Client: The target is the catalytic domain of a dual specificity phosphatase from Rhodobacterales.

Its sequence is: MFSIFDVAIGNAALALCPLPGRFSPYLNDFAAILAWRPDLVLSLTERSEMKPVGAADFPADLKAQGIQCCHFPILDYQTPKPENAKRWQSVEAKAGRVLGQGGRVLVHCFGGCGRSGMVALRLMRRTGLSADVALFHLRAIRPCAIETPEQERWARVAFEE

The starting design, a 92-residue minibinder, is: NNKRVGGGLTLDEFGRLARRIAKDGATQGDLDRLEAYLLAMTSDPRTRRRIRRIIRQARRVAKTDQAAIRRLMIQLLRVNVEIQAARARAAQ

Computed backbone of the complex, before any changes:
Amino acid sequence: MFSIFDVAIGNAALALCPLPGRFSPYLNDFAAILAWRPDLVLSLTERSEMKPVGAADFPADLKAQGIQCCHFPILDYQTPKPENAKRWQSVEAKAGRVLGQGGRVLVHCFGGCGRSGMVALRLMRRTGLSADVALFHLRAIRPCAIETPEQERWARVAFEE
Amino acid sequence: NNKRVGGGLTLDEFGRLARRIAKDGATQGDLDRLEAYLLAMTSDPRTRRRIRRIIRQARRVAKTDQAAIRRLMIQLLRVNVEIQAARARAAQ
């Protein structure tokens, strides 16, 4: 069953979910996402993952509903590639601004565990939580969050100041 | 709940009809059935006005603008998610 895993952080909301279409019909999952009312969706799946489950139109469907989408594909079980670090920094800054303004950010990958978990941890840290507190809270909500040690190390990297 | 309600539909049949319309277009009878179903599921005046507004828009563009029909059916599916969540809370 498709579920949205809500990680409450102060006045803002951050949540994780699987790729819509992965576990139930795409339009049903998409409607559930709309009902959660995201201001920004971070879409972390490769297009090759999206087509087989009927999610090829997901970014366009979000745009048609007036919802911002940042499509930043990350290979399954991996972290953002170094060559995309500047683009990631831009995406992360946008998400941070939305959260800082009390907005709602939804992050998804294929299963809603590894890739979305590591991004969620990093965003929780950006709101001021320590990495240990954030990870404990995240895994209380989504036990499978963050699937590899490399993903955890990436999510824990210090912010540049 | 698999009971038939407004429009002669179960919850599952409502969802299947809305998804088929989003793909293939709507007859006015289809839209009557979707509307009757949702209005039977909620007494909230704001939600009932929203349902009627979406259906009215769908009637105007049925058979002439499939992209608009798809967007409107997505909005109806969202309203159904919200209604079912409210009903689940009330049943606790």

Where does it sit on the target?

Consultant: On a mostly helical surface. Target residues Leu27, Phe30, Ala31, Ala32, Leu34 and Ala35 form a nonpolar patch, which the binder's fourth helix covers with Ile74, Leu77, Arg78 and Val81. At the polar edges, binder Arg19 reaches target Asn28, and binder Arg70 pairs with target Asp61. Every structure and binding effect discussed here is computed, with none measured. Each trial is compared with the best design so far, called the reference.

Client: What's the likely effect of Arg78Phe in the binder?

Consultant: A large predicted loss in binding. Arg78, on the fourth helix, lies against target Leu34 and Ala35, near the similarly charged Arg37. Phenylalanine removes that repulsion, yet the variant has no reliable placement on the target. A rigid ring may fit poorly where a flexible chain can bend away.

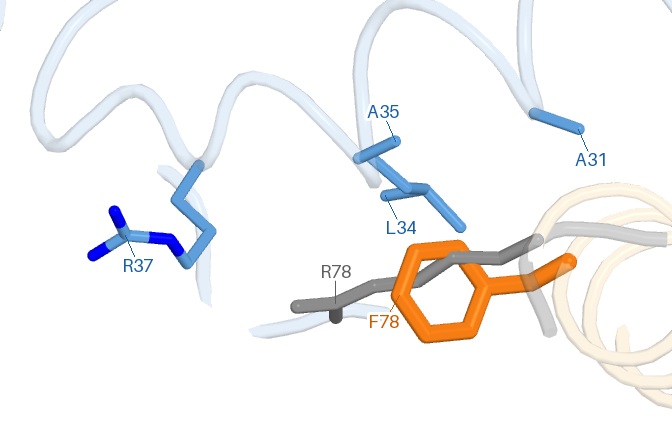
Arg78Phe beside target Ala31, Leu34, Ala35 and Arg37, with the old side chain gray, the new one orange and target residues blue. These views use one predicted model apiece and draw its polar contacts as dashes; the description keeps to bonds found in a majority of the models.

Client: Rate Arg70Phe as positive, negative or null for affinity.

Consultant: Strongly negative, by prediction. Arg70, also on the fourth helix, forms a salt bridge with target Asp61, which an uncharged ring cannot do. No dependable complex emerges, perhaps because the charge pair is gone, perhaps because of the ring's shape.

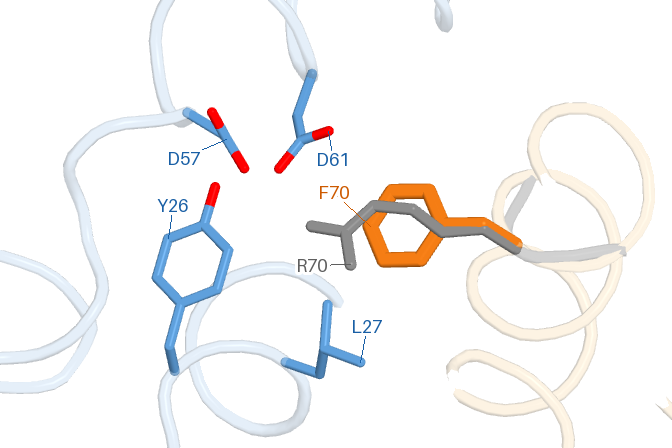
Arg70Phe laid onto the earlier design's pose, with target Tyr26, Leu27, Asp57 and Asp61.

Client: Does Arg71Gln, next door, cost us anything in binding?

Consultant: No, it is predicted to gain binding, and it becomes the reference. Arg71 only grazes target Ala64 and Gln65, whereas glutamine rests against Ala64 and hydrogen bonds to Asp61 and Gln65. The shorter amide, both donor and acceptor, seems well matched to this polar edge. Binder Arg70 also gains a salt bridge to target Asp57, and binder Arg78 is no longer close to target Arg37.

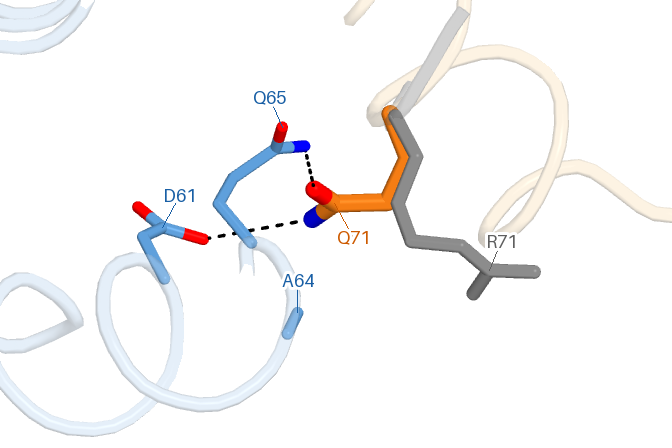
Arg71Gln with target Asp61, Ala64 and Gln65.

Client: Assess whether the Arg19Met variant is likely to gain or lose affinity.

Consultant: It is expected to lose a great deal. From the first helix, Arg19 lies along target Pro25, Leu27 and Asn28 and hydrogen bonds to Asn28. With methionine, the binder's placement becomes uncertain. The side chain is still long and flexible, so the missing polar tip is a plausible cause.

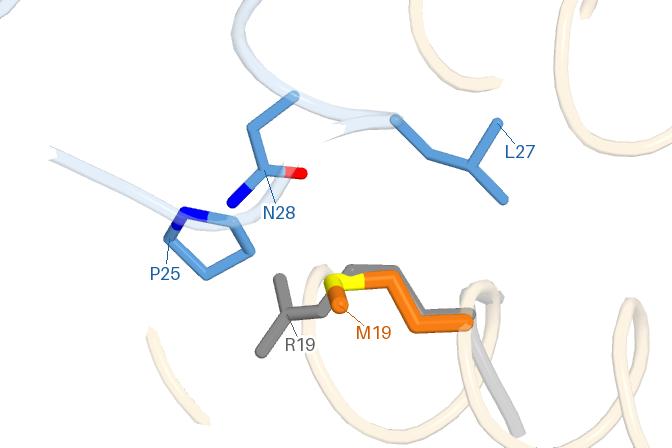
Arg19Met with target Pro25, Leu27 and Asn28.

Client: Is the Gly15Gln variant a weaker or stronger partner for the target?

Consultant: Much stronger, as modelled. Gly15, in the first helix, has no lasting contact with the target, while glutamine reaches target Asn28. Binder Arg19 gives up its packing there but keeps its hydrogen bond. The new contact may help, and replacing glycine may also steady the helix. The reference now carries Gly15Gln and Arg71Gln.

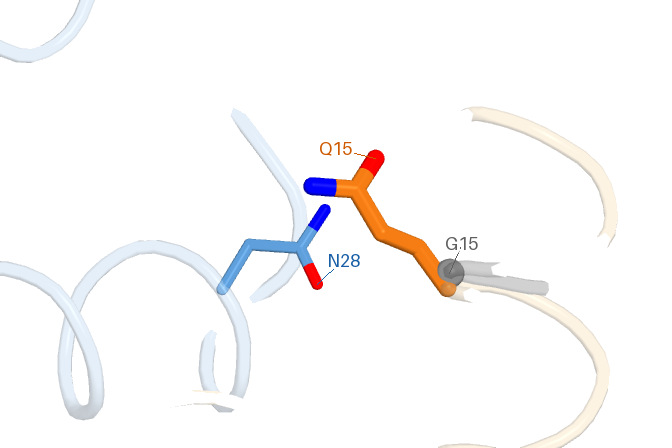
Gly15Gln with target Asn28.

Client: What's the likely effect of Arg19Tyr together with Gln75Ile?

Consultant: A large loss in computed binding. In the reference, Arg19 touches target Pro25 and Leu27 and bonds to Asn28, while Gln75, on the binder's fourth helix, just brushes target Gln65. The variant has no convincing bound arrangement. The methionine result casts suspicion on position 19, but this trial cannot separate the substitutions.

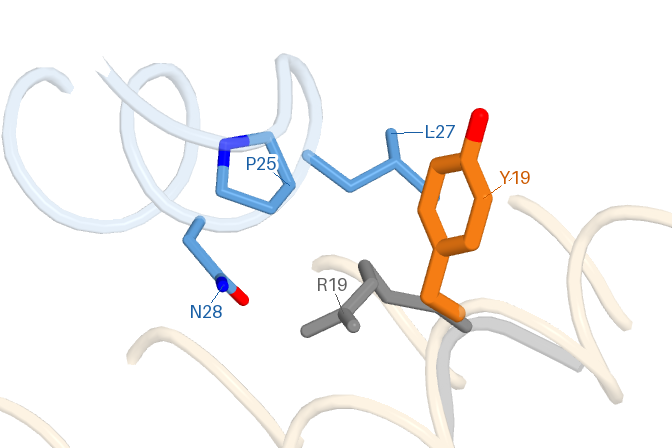
Arg19Tyr with target Pro25, Leu27 and Asn28.

Client: How do you rate Val5Asp with Arg78Ala: positive, negative or null?

Consultant: Positive for predicted affinity, and both join the reference. Binder position 5 is in a loop and makes no persistent target contact either way. Ala78 keeps the contacts with target Leu34 and Ala35 and adds Ala31. Target Gln65 also gains a hydrogen bond with binder Gln75 and a backbone hydrogen bond with binder Gln71. A small side chain may let the helix settle closer, though neither substitution can be credited alone.

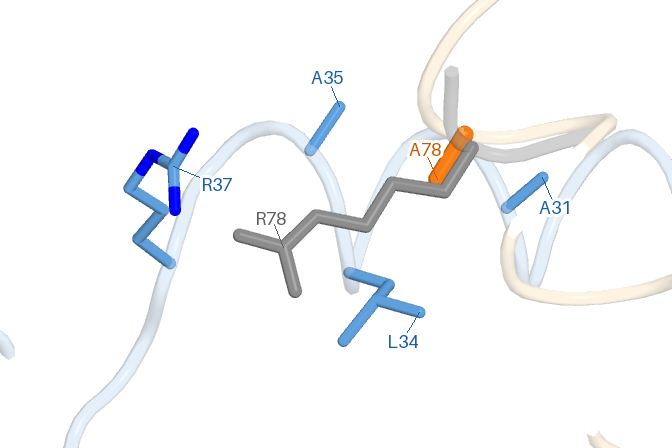
Arg78Ala with target Ala31, Leu34, Ala35 and Arg37.

Client: Do Ile74His and Gln75Phe together cost us anything?

Consultant: Yes, predicted binding falls sharply. Ile74 sits against target Leu27 and Phe30, and Gln75 bonds to target Gln65. The variant cannot be placed with confidence. It brings a polar ring to the nonpolar patch and a nonpolar ring to the polar edge, and either mismatch could be responsible.

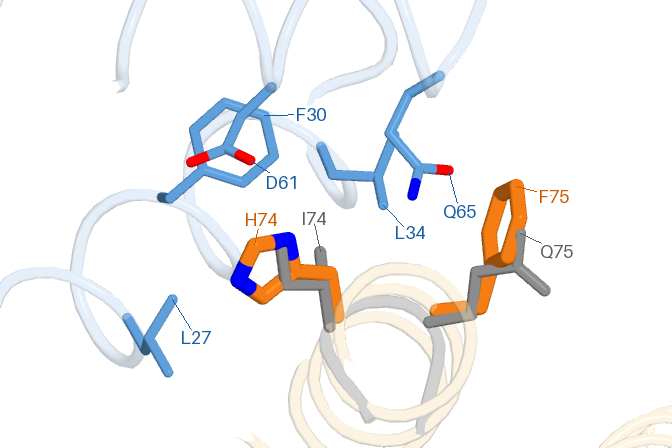
Ile74His and Gln75Phe laid onto the earlier design's pose, with target Leu27, Phe30, Leu34, Asp61 and Gln65.

Client: Is the Arg19Asn variant likely to gain or lose affinity?

Consultant: Likely neither; predicted affinity holds, and the reference keeps arginine. In this reference Arg19 lies against target Pro25, Leu27 and Asn28. Asparagine retains only the Leu27 contact and the hydrogen bond to Asn28, which suggests that arginine's length and positive charge are dispensable when those remain.

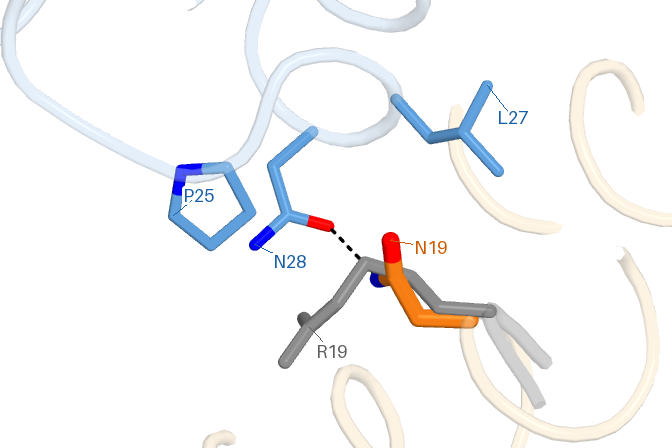
Arg19Asn with target Pro25, Leu27 and Asn28.

Client: Does Leu77Phe make a weaker or stronger partner?

Consultant: A far weaker one, according to the prediction. Leu77, on the fourth helix, rests on target Leu27. Phenylalanine meets target Asn28 and Ala31 instead, and binder Arg70 loses its salt bridge to target Asp57. Both side chains are hydrophobic, so shape is the likelier problem: the ring may not fit leucine's place.

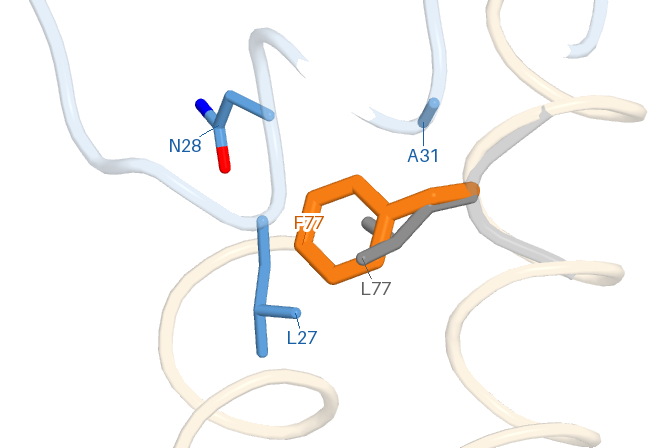
Leu77Phe with target Leu27, Asn28 and Ala31.

Client: What should we expect from Arg19Val plus Ile74Val?

Consultant: A loss in modelled binding. Val19 touches only target Leu27 and cannot form the side-chain hydrogen bond to Asn28. Val74 keeps target Phe30 but no longer reaches Leu27. Binder Leu77 also loses target Leu27, and binder Val81 loses target Ala31. Coverage of the nonpolar patch thins, although each substitution's share is unclear from this trial.

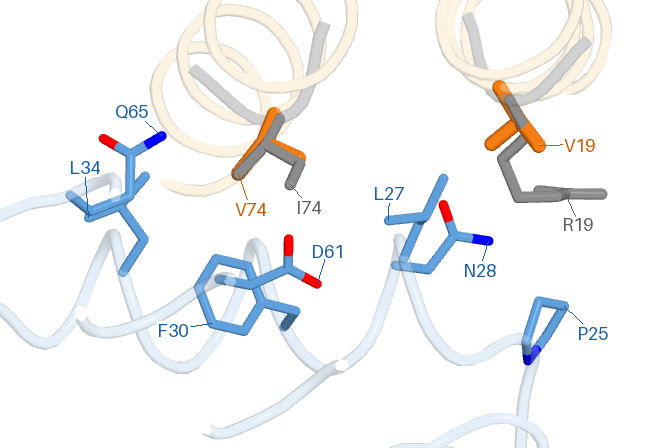
Ile74Val and Arg19Val with target Pro25, Leu27, Asn28, Phe30, Leu34, Asp61 and Gln65.

Client: Rate Arg50Gln with Ala78Phe for affinity.

Consultant: Strongly negative, as computed. Arg50, on the third helix, is near the positive target Arg37, and glutamine removes that pairing without making a lasting contact. Phe78 keeps target Leu34 and Ala35 but loses Ala31. Binder Val81 loses target Ala32, while binder Ile74 picks up target Gln65. Bulk at 78 is the likelier culprit, since phenylalanine also fares badly there in the starting design, but Arg50Gln may contribute.

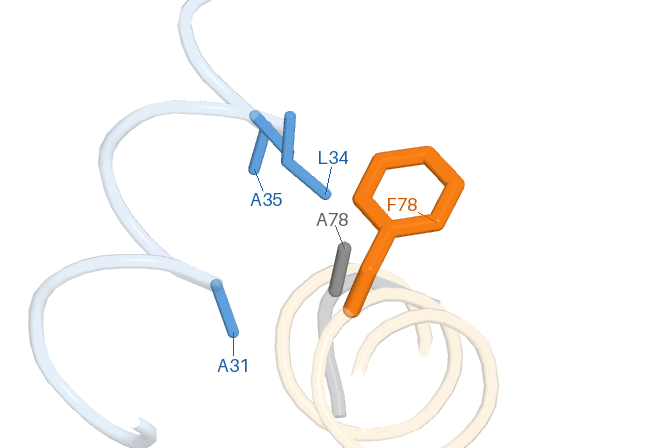
Ala78Phe with target Ala31, Leu34 and Ala35.

Client: Is there any binding cost to Asp24Glu?

Consultant: No cost is predicted; binding holds. This first-helix position has no sustained contact with the target as either residue, and the substitution keeps the charge while adding a little length. The reference retains Asp24.

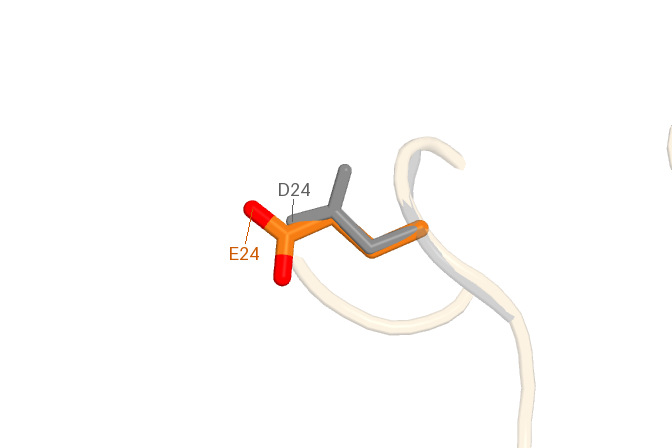
Asp24Glu, with no target residue close enough to be drawn.

Client: Assess whether Arg19Glu is likely to gain or lose affinity.

Consultant: It is predicted to lose affinity. Glutamate gives up arginine's packing against target Pro25 and Asn28 but keeps the Leu27 contact and a hydrogen bond to Asn28. Asparagine does the same without penalty, so the contacts do not explain the difference. The negative charge may be unwelcome here.

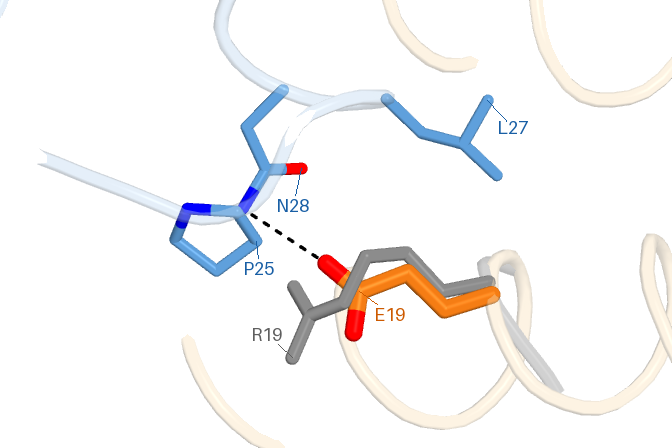
Arg19Glu with target Pro25, Leu27 and Asn28.

Client: With Gln75Ser and Glu82Val, is the binder a weaker or stronger partner?

Consultant: Apparently neither, going by the prediction, so the reference stands. Ser75 loses the hydrogen bond to target Gln65 and only skims that residue and Leu34. Farther along the fourth helix, Val82 trades a salt bridge with target Arg37 for a glancing contact with Ala35. Both polar links appear expendable, possibly because water competes for them.

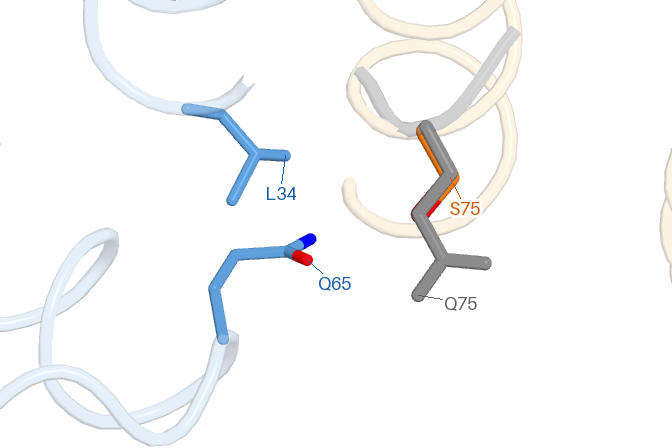
Gln75Ser with target Leu34 and Gln65.

Client: What's the likely effect of Arg19Val alone?

Consultant: A predicted loss in binding. Valine keeps target Leu27 but loses Pro25 and Asn28, hydrogen bond included, and binder Val81 again loses target Ala31. This substitution is therefore enough to lower predicted binding without Ile74Val, whose own effect remains unknown.

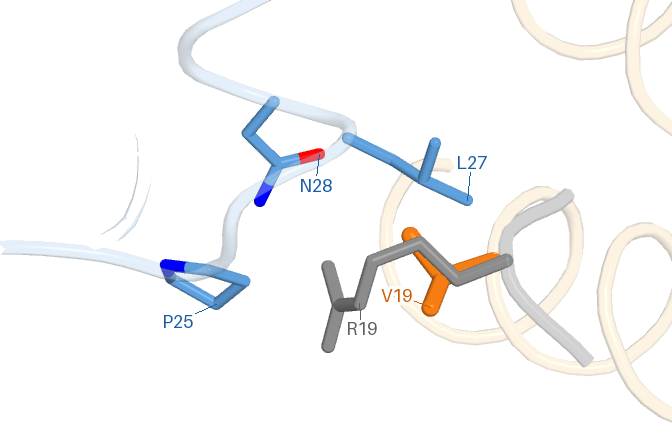
Arg19Val with target Pro25, Leu27 and Asn28.

Client: Is Gln75Glu positive, negative or null for affinity?

Consultant: Null, by prediction, and the reference is unchanged. Glutamate loses the hydrogen bond to target Gln65 and makes only faint contact with it and Leu34. As with serine, the result suggests that this bond contributes little.

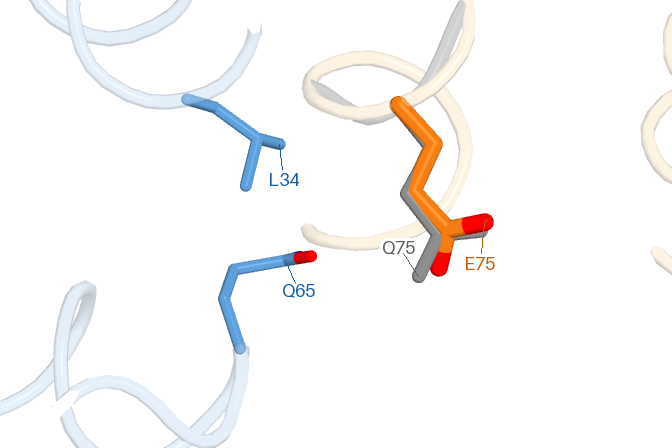
Gln75Glu with target Leu34 and Gln65.

Client: Which design ranks best overall?

Consultant: The one carrying Val5Asp, Gly15Gln, Arg71Gln and Arg78Ala. Its predicted binding is far better than the starting design's, and its interface is modelled with confidence.

Its sequence is: NNKRDGGGLTLDEFQRLARRIAKDGATQGDLDRLEAYLLAMTSDPRTRRRIRRIIRQARRVAKTDQAAIRQLMIQLLAVNVEIQAARARAAQ

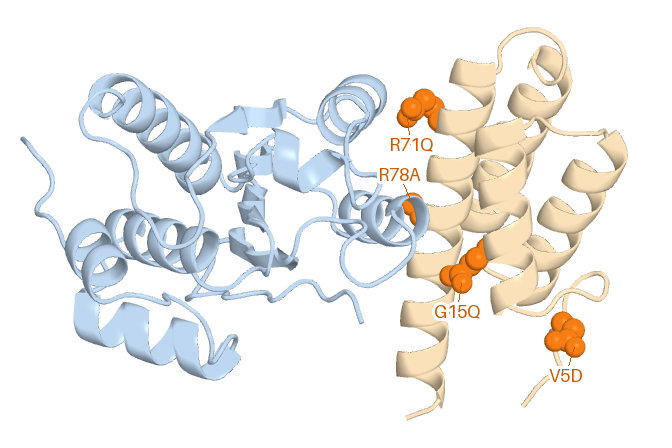
The whole final complex, with the target pale blue, the binder pale orange and the side chains that differ from the start as orange spheres.

Client: So what does this target want from a binder?

Consultant: The predictions favor a helix that presents aliphatic side chains to the nonpolar patch. Binder Ile74 and Leu77 cover target Leu27, with Ile74 also reaching Phe30, while binder Ala78 and Val81 cover the target's alanine-rich stretch from Ala31 to Ala35. A small residue seems to suit position 78, though alanine's gain appears only alongside Val5Asp.

At the edges, they favor polar partners. Binder Arg70 pairs with target Asp57 and Asp61, and binder Gln71 hydrogen bonds to target Asp61 and Gln65. Beside target Asn28, they favor glutamine at binder position 15 and a positive or neutral hydrogen-bonding residue at 19, where arginine and asparagine do about equally well. Binder positions 24, 75 and 82 look more forgiving, with glutamate tolerated at 24 or 75, and serine at 75 together with valine at 82.

The predictions argue against phenylalanine at 70, 77 or 78, and against methionine, valine or glutamate at 19. They also disfavor Arg19Tyr with Gln75Ile and Ile74His with Gln75Phe, though only as pairs. On this surface, a close fit and well-placed polar groups appear to count for more than added hydrophobic bulk.